The target was a bacterial CHC2-type zinc finger domain-containing protein, and the sequence used may represent only one domain of it. Its binding site lay across several short strands and the neighboring loops.

Target sequence: MARIPEQEIERLKAEVSLQRLVEAKGVTLARQGKDWLGCCPFHADRTPSLVVSPGKNLWYCLGACATGGTVIDWVMKAERVSFRHAVELLRNDAPLTGPVVRQATVPKLAAPVGAGQSDHRRRGRR

The binder was a nanobody (VHH), numbered here sequentially along its chain.

Starting sequence: QVQLVESGGGLVQAEGSLRLSCLVSGDSSDDIMLGWYRQAPGKQREFVARIAFNDLTKYADSVRGRFTISKDNSKKTLYLQMGSLQPEDTAVYYCRLTSGSSYWGQGTQVTVSS

Co-folded model of the target and the binder:
Amino acid sequence: MARIPEQEIERLKAEVSLQRLVEAKGVTLARQGKDWLGCCPFHADRTPSLVVSPGKNLWYCLGACATGGTVIDWVMKAERVSFRHAVELLRNDAPLTGPVVRQATVPKLAAPVGAGQSDHRRRGRR
Amino acid sequence: QVQLVESGGGLVQAEGSLRLSCLVSGDSSDDIMLGWYRQAPGKQREFVARIAFNDLTKYADSVRGRFTISKDNSKKTLYLQMGSLQPEDTAVYYCRLTSGSSYWGQGTQVTVSS
């Protein structure tokens, strides 16, 4: 398979909102200046250690994870997939944090359910 | 392409001070966090301190209050100011950059004599 074009990678980093992906993962974010803070979903944390910078569209965990990155890195860690697979997930969901996967909706007093259809429609490639 | 080069290590007496530097060279477009780790003989590498791109820091409990991490973006250099050094601080100190992947330096030896 061909390599993912550099233009496509840069487009995803610029156009996909990291804050939206983070909130879709169930992380409650509180504003602190230009950045947003929340509890990292990737390790047990009683104090906010996850920082999301909307201006840079970057995230990091200052706590036990000791990692961070772009929207692509977020999807890799959140969905436990390779770089290529993460790119494909991001390309195939517009909006990427939109509705839950094609399950029948239960009519009820629902919390916000706008989580994206992050579904594995496309195969990873190198 | 990214290289990390530590310097400033050496031999120092207990209660002394050292400042370590880590020069980050090469083109890395998404520098997320810089950090210091150390490895004493016969032990696993352990976290010492880290600083994120917005200057938020974290320290291992064993060094809090004695060590200060800082960076100078214009010089692409990470620093570790180490004070009140004890023999237990003896280790090879490594610089780490997180930028999508992790990059490590070769390490610089710090030896604290009693």
């Amino acid at each position: 398979m061909a390599r993912i074009p550099e233009q496509e990678i840069e487009r995803l980093k610029a156009e996909v909102s990291l804050q939206r992906l983070v909130e879709a993962k169930g992380v409650t974010l509180a504003r602190q200046g230009k950045d947003w803070l929340g509890c990292c979903p990737f390790h047990a944390d009683r104090t906010p250690s996850l920082v999301v910078s909307p201006g840079k569209n970057l995230w990091y965990c200052l706590g036990a994870c000791a990692t961070g990155g772009t929207v692509i890195d977020w999807v890799m860690k959140a969905e436990r997939v390779s770089f290529r697979h993460a790119v494909e997930l991001l390309r195939n969901d517009a909006p990427l944090t939109g509705p839950v996967v094609r399950q029948a909706t239960v009519p009820k007093l629902a919390a916000p359910v706008g989580a994206g259809q992050s579904d594995h429609r496309r195969r990873g490639r190198r | 392409q990214v290289q990390l080069v530590e310097s400033g290590g050496g031999l120092v007496q207990a209660e002394g001070s050292l400042r370590l530097s880590c020069l980050v060279s090469g083109d890395s477009s998404d520098d997320i966090m810089l950090g210091w780790y150390r490895q004493a003989p016969g032990k696993q590498r352990e976290f010492v301190a880290r600083i994120a791109f917005n200057d938020l820091t974290k320290y291992a409990d064993s060094v809090r209050g004695r060590f200060t991490i800082s960076k100078d973006n214009s010089k692409k250099t990470l620093y570790l100011q180490m004070g009140s050094l004890q023999p237990e601080d003896t280790a090879v100190y490594y610089c780490r950059l997180t930028s999508g992947s992790s990059y490590w330096g070769q390490g610089t030896q710090v030896t604290v004599s009693s």

All structures were computed, and every effect on binding reflects a model's assessment of the interface, not a measurement. Each variant was compared with the parent sequence, meaning the best design up to that point. Replacements always refer to the binder.

Initially, binder I32 and M33 in CDR1 rested on the target's L58, Y60 and A66–G69. In CDR2, binder A52, F53 and N54 gathered around target Y60, while R50 lay against target L62.

K58→L, in CDR2, raised predicted affinity greatly. Both side chains packed against target L62, but the pose shifted and binder M33 also reached that residue. Leucine probably suited this nonpolar spot by offering hydrocarbon contact without a charge. The variant became the parent sequence.

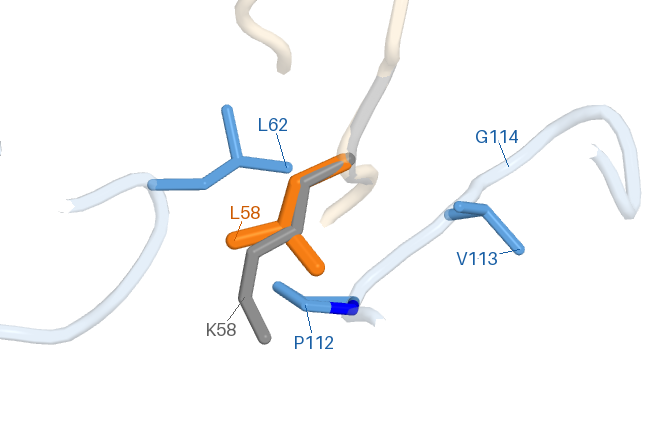
K58→L near target L62 and P112–G114, with the old binder laid onto the new pose (old side chain gray, new one orange, target residues blue). These views use one predicted model apiece and draw its polar contacts as dashes; the description keeps to bonds found in a majority of the models.

T98→D, in CDR3, was computed to be strongly unfavorable. Threonine had rested against target T67, whereas the variant could not be placed with confidence. A carboxylate may have been costly to bury there.

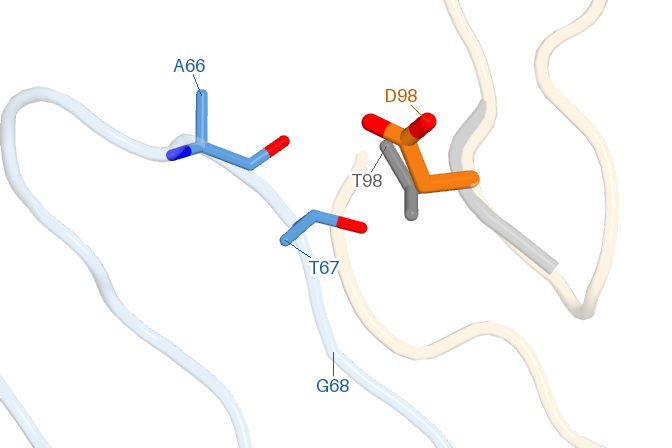
T98→D laid onto the earlier pose, beside target A66, T67 and G68.

With I32→Y, in CDR1, predicted affinity fell steeply. Isoleucine had nestled among target L58, Y60, G68 and G69, and no reliable pose remained without it. The larger ring probably did not fit this space.

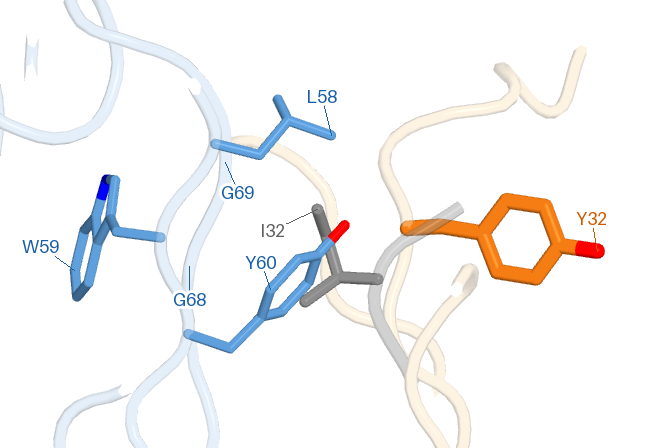
I32→Y beside target L58, W59, Y60, G68 and G69.

D30→H, also in CDR1, was expected to enhance affinity. A salt bridge to target K13 gave way to packing against target L58 and T70 as the pose adjusted. The ring's contact was apparently worth more than the ion pair, and histidine was carried forward.

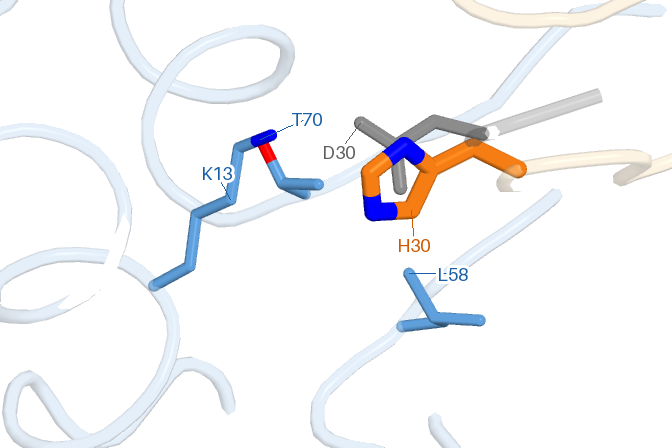
D30→H with target K13, L58 and T70.

The CDR3 variant R96→F ranked far lower. Arginine had hydrogen-bonded to the backbone of target A66, which a phenyl ring cannot do. Losing that anchor may explain why the complex became uncertain.

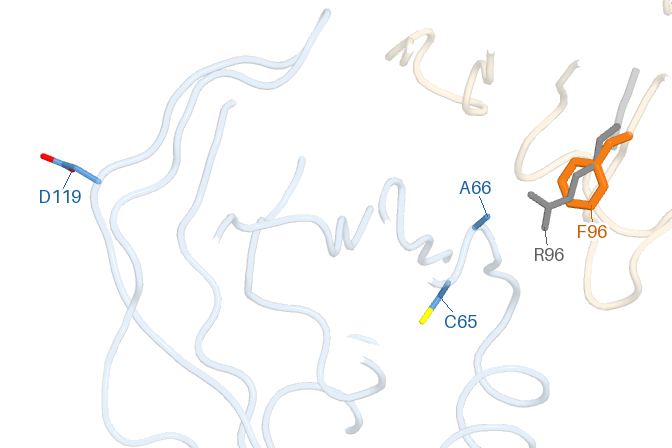
R96→F near target C65, A66 and D119.

L56→S, in CDR2, was expected to reduce affinity sharply. Leucine had only grazed target V51, Y60 and L62, yet serine left no dependable binding mode. Such light contacts hardly explained the loss, although side-chain length may have mattered.

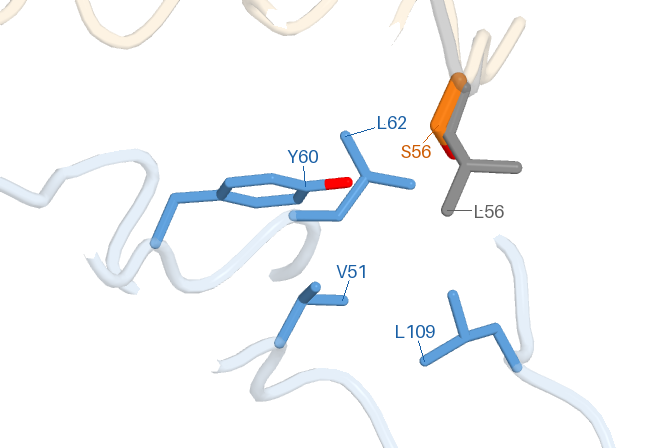
L56→S laid onto the earlier pose, with target V51, Y60, L62 and L109.

For S99→I, in CDR3, predicted affinity dropped heavily and the pose became doubtful. Serine had made no stable contact with the target, so contacts offered no explanation. A bulky branched residue might have disturbed the loop.

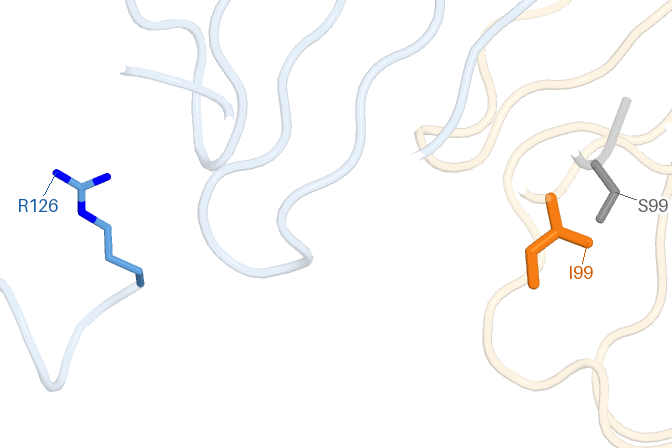
S99→I near target R126.

L58→Y was computed to be highly unfavorable. Leucine had packed against target L62, but tyrosine gave no credible complex, perhaps because its rigid ring could not settle in the same place.

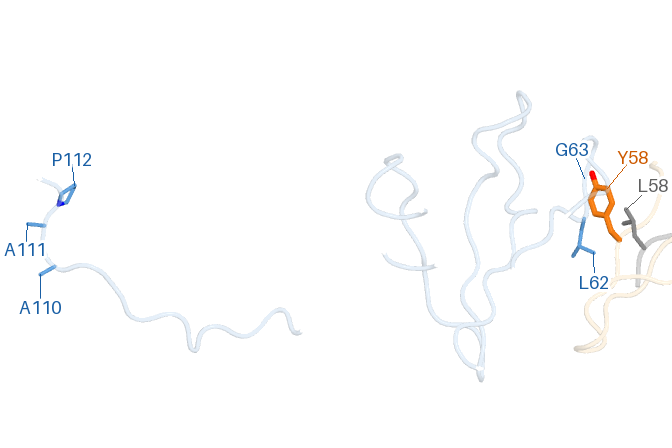
L58→Y with target L62, G63 and A110–P112.

L58→A ranked much lower than the parent sequence. The model could no longer position the binder reliably, and a methyl group was probably too short to reach target L62 as leucine and lysine had.

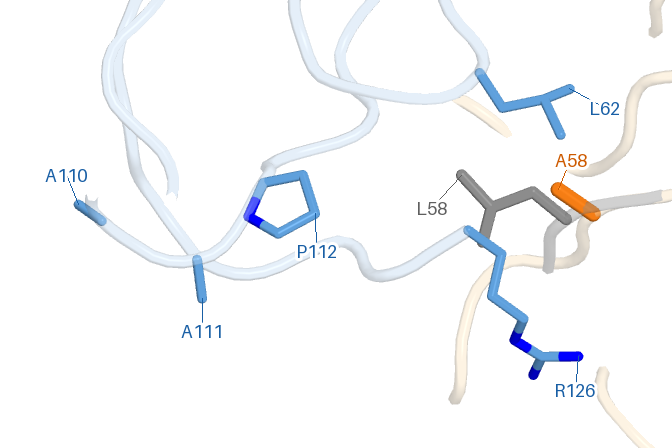
L58→A with target L62, A110–P112 and R126.

S101→T, in CDR3, left predicted affinity essentially unchanged. The pose moved, but neither residue held a persistent contact with the target. Serine was retained.

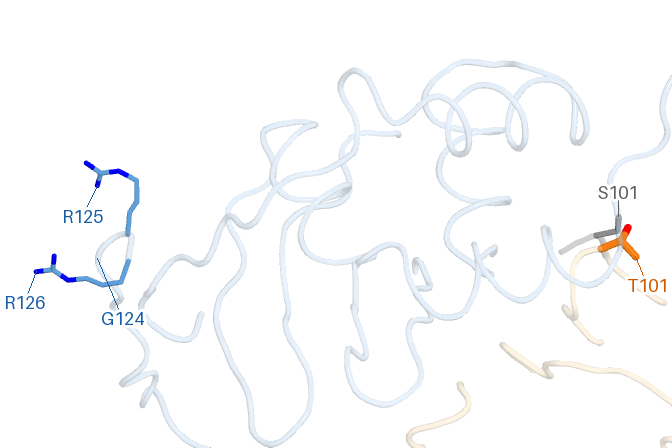
S101→T near target G124, R125 and R126.

G100→H, in the same loop, was expected to reduce affinity greatly. Glycine had just brushed target G68 and D73, while histidine yielded no trustworthy pose. The loop may have needed glycine's flexibility or its lack of a side chain.

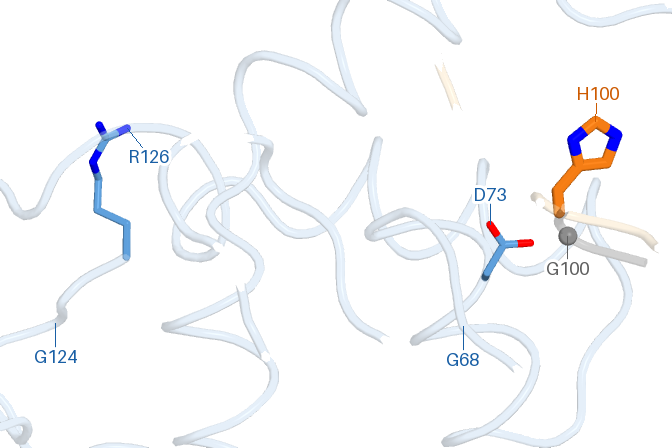
G100→H with target G68, D73, G124 and R126.

The variant T98→F ranked far below the parent sequence. Threonine's packing against target T67 again gave way to an uncertain complex. Since both a charged and a bulky residue fared poorly, the position seemed to favor a small neutral one.

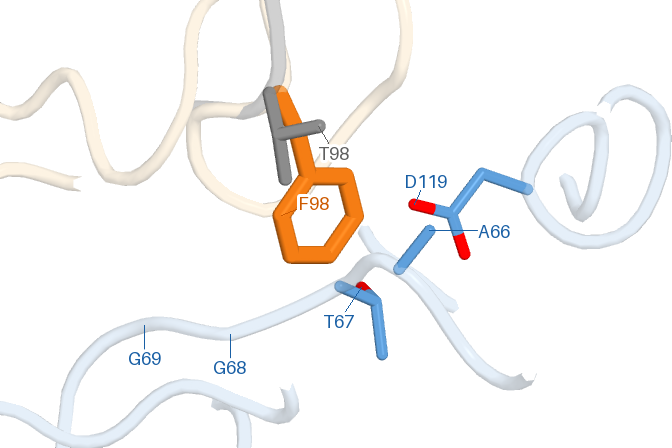
T98→F laid onto the earlier pose, beside target A66–G69 and D119.

With L58→V, predicted affinity fell sharply and no pose was convincing. Valine is nonpolar like leucine but shorter, and branches nearer the backbone. Taken together, the variants at binder position 58 suggested that meeting target L62 required length and flexibility, ideally without charge.

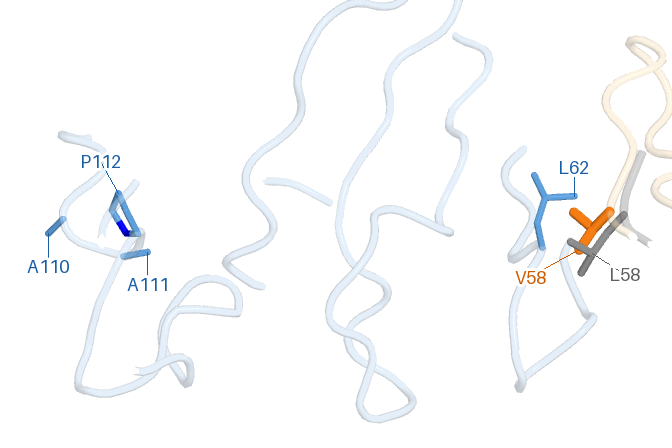
L58→V with target L62 and A110–P112.

F53→I, in CDR2, was computed to be very unfavorable. Phenylalanine had spanned target S53, K56, L58 and Y60, of which isoleucine kept only Y60. In the shifted pose, binder G100 gained a backbone hydrogen bond to target G68. However, binder M33, N54 and L58 lost their contacts with target T67, D35 and L62, respectively. The broad ring therefore appeared to seat the wider interface.

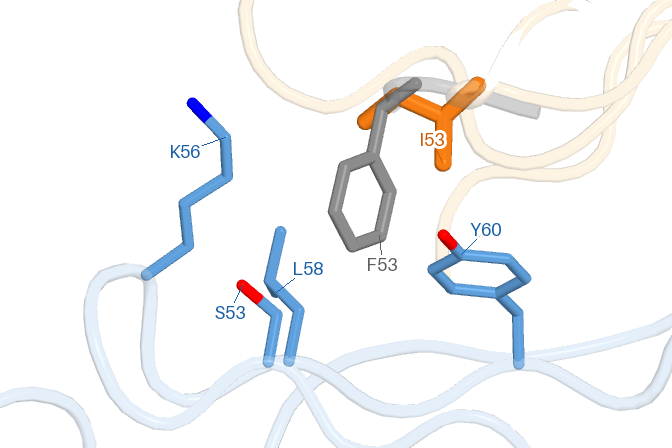
F53→I against target S53, K56, L58 and Y60.

L56→R raised predicted affinity. Where leucine had made only glancing contacts, arginine formed a salt bridge with target D35, hydrogen-bonded to target Q32 and packed against target V51. Its long stem presumably carried the positive charge across a nonpolar patch to these polar partners. This variant became the parent sequence.

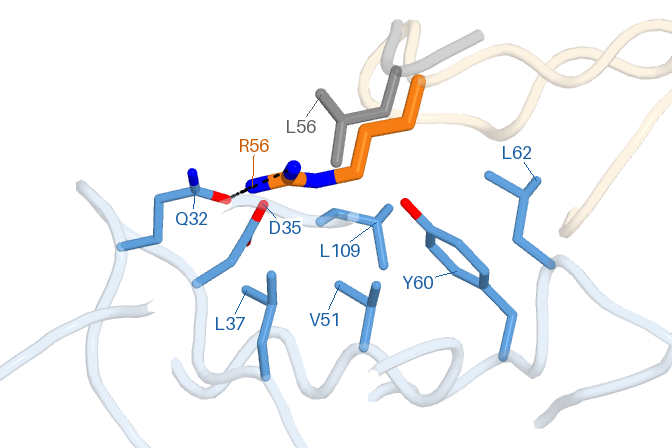
L56→R with target Q32, D35, L37, V51, Y60, L62 and L109.

R56→W ranked far lower. Tryptophan packed against target Q32, L37, V51, L109 and A111, but gave up both the salt bridge and the hydrogen bond. Broader packing apparently could not substitute for those polar interactions.

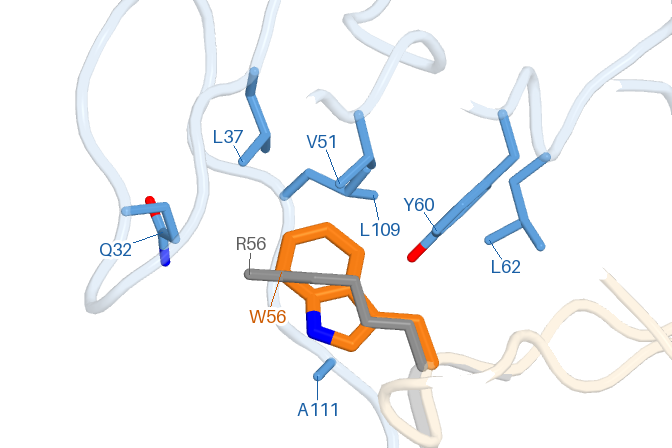
R56→W with target Q32, L37, V51, Y60, L62, L109 and A111.

R50→K, in CDR2, was expected to reduce affinity severely. Arginine had hydrogen-bonded to the backbone of target L62 and G63 while packing against target L62 and A66. Lysine preserved the charge but produced no well-defined complex, suggesting that the flat guanidinium group and its multiple donors mattered.

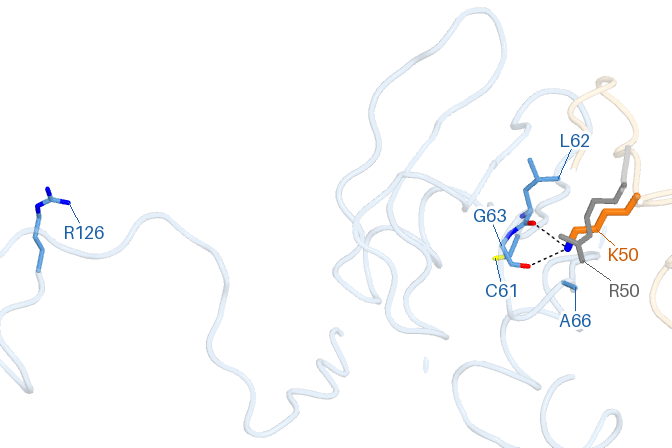
R50→K beside target C61, L62, G63, A66 and R126.

N54→T, in CDR2, was computed to be favorable and was kept. Threonine preserved the hydrogen bond and packing with target Y60 but dropped asparagine's hydrogen bond to target D35. The contacts alone did not explain the gain, though that bond may have been dispensable with binder R56 already engaging the aspartate.

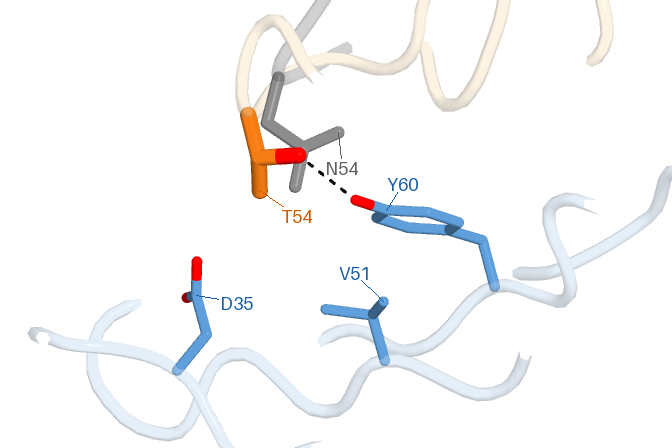
N54→T with target D35, V51 and Y60.

The best design overall was D30→H + N54→T + L56→R + K58→L. It ranked far higher than the starting sequence, and its interface was predicted with confidence.

Final sequence: QVQLVESGGGLVQAEGSLRLSCLVSGDSSHDIMLGWYRQAPGKQREFVARIAFTDRTLYADSVRGRFTISKDNSKKTLYLQMGSLQPEDTAVYYCRLTSGSSYWGQGTQVTVSS

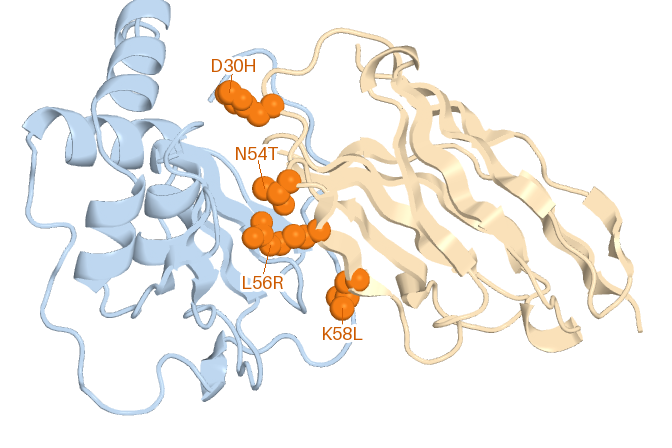
The final complex, with the target pale blue, the binder pale orange and side chains that differ from the start as orange spheres.

The predictions favored a binder that closely covered the target's L58, Y60 and L62. On the binder, this meant isoleucine at 32, a broad aromatic ring at 53 and leucine at 58, supported by M33 and A52. Histidine was preferred to aspartate at binder position 30, beside target L58, and threonine to asparagine at 54, where it hydrogen-bonded to target Y60. Three binder arginines supplied polar anchors: R50 to the backbone of target L62 and G63, R96 to the backbone of target A66, and R56 to target Q32 and D35. CDR3 fared best with small neutral residues at 98–100, with binder T98 against target T67.

The predictions argued against added bulk at binder positions 32 and 98–100, negative charge at 98, and a shorter or aromatic residue at 58. They also disfavored giving up the ring at 53 or exchanging the anchoring arginines, even for lysine at 50 or for the wider packing of tryptophan at 56.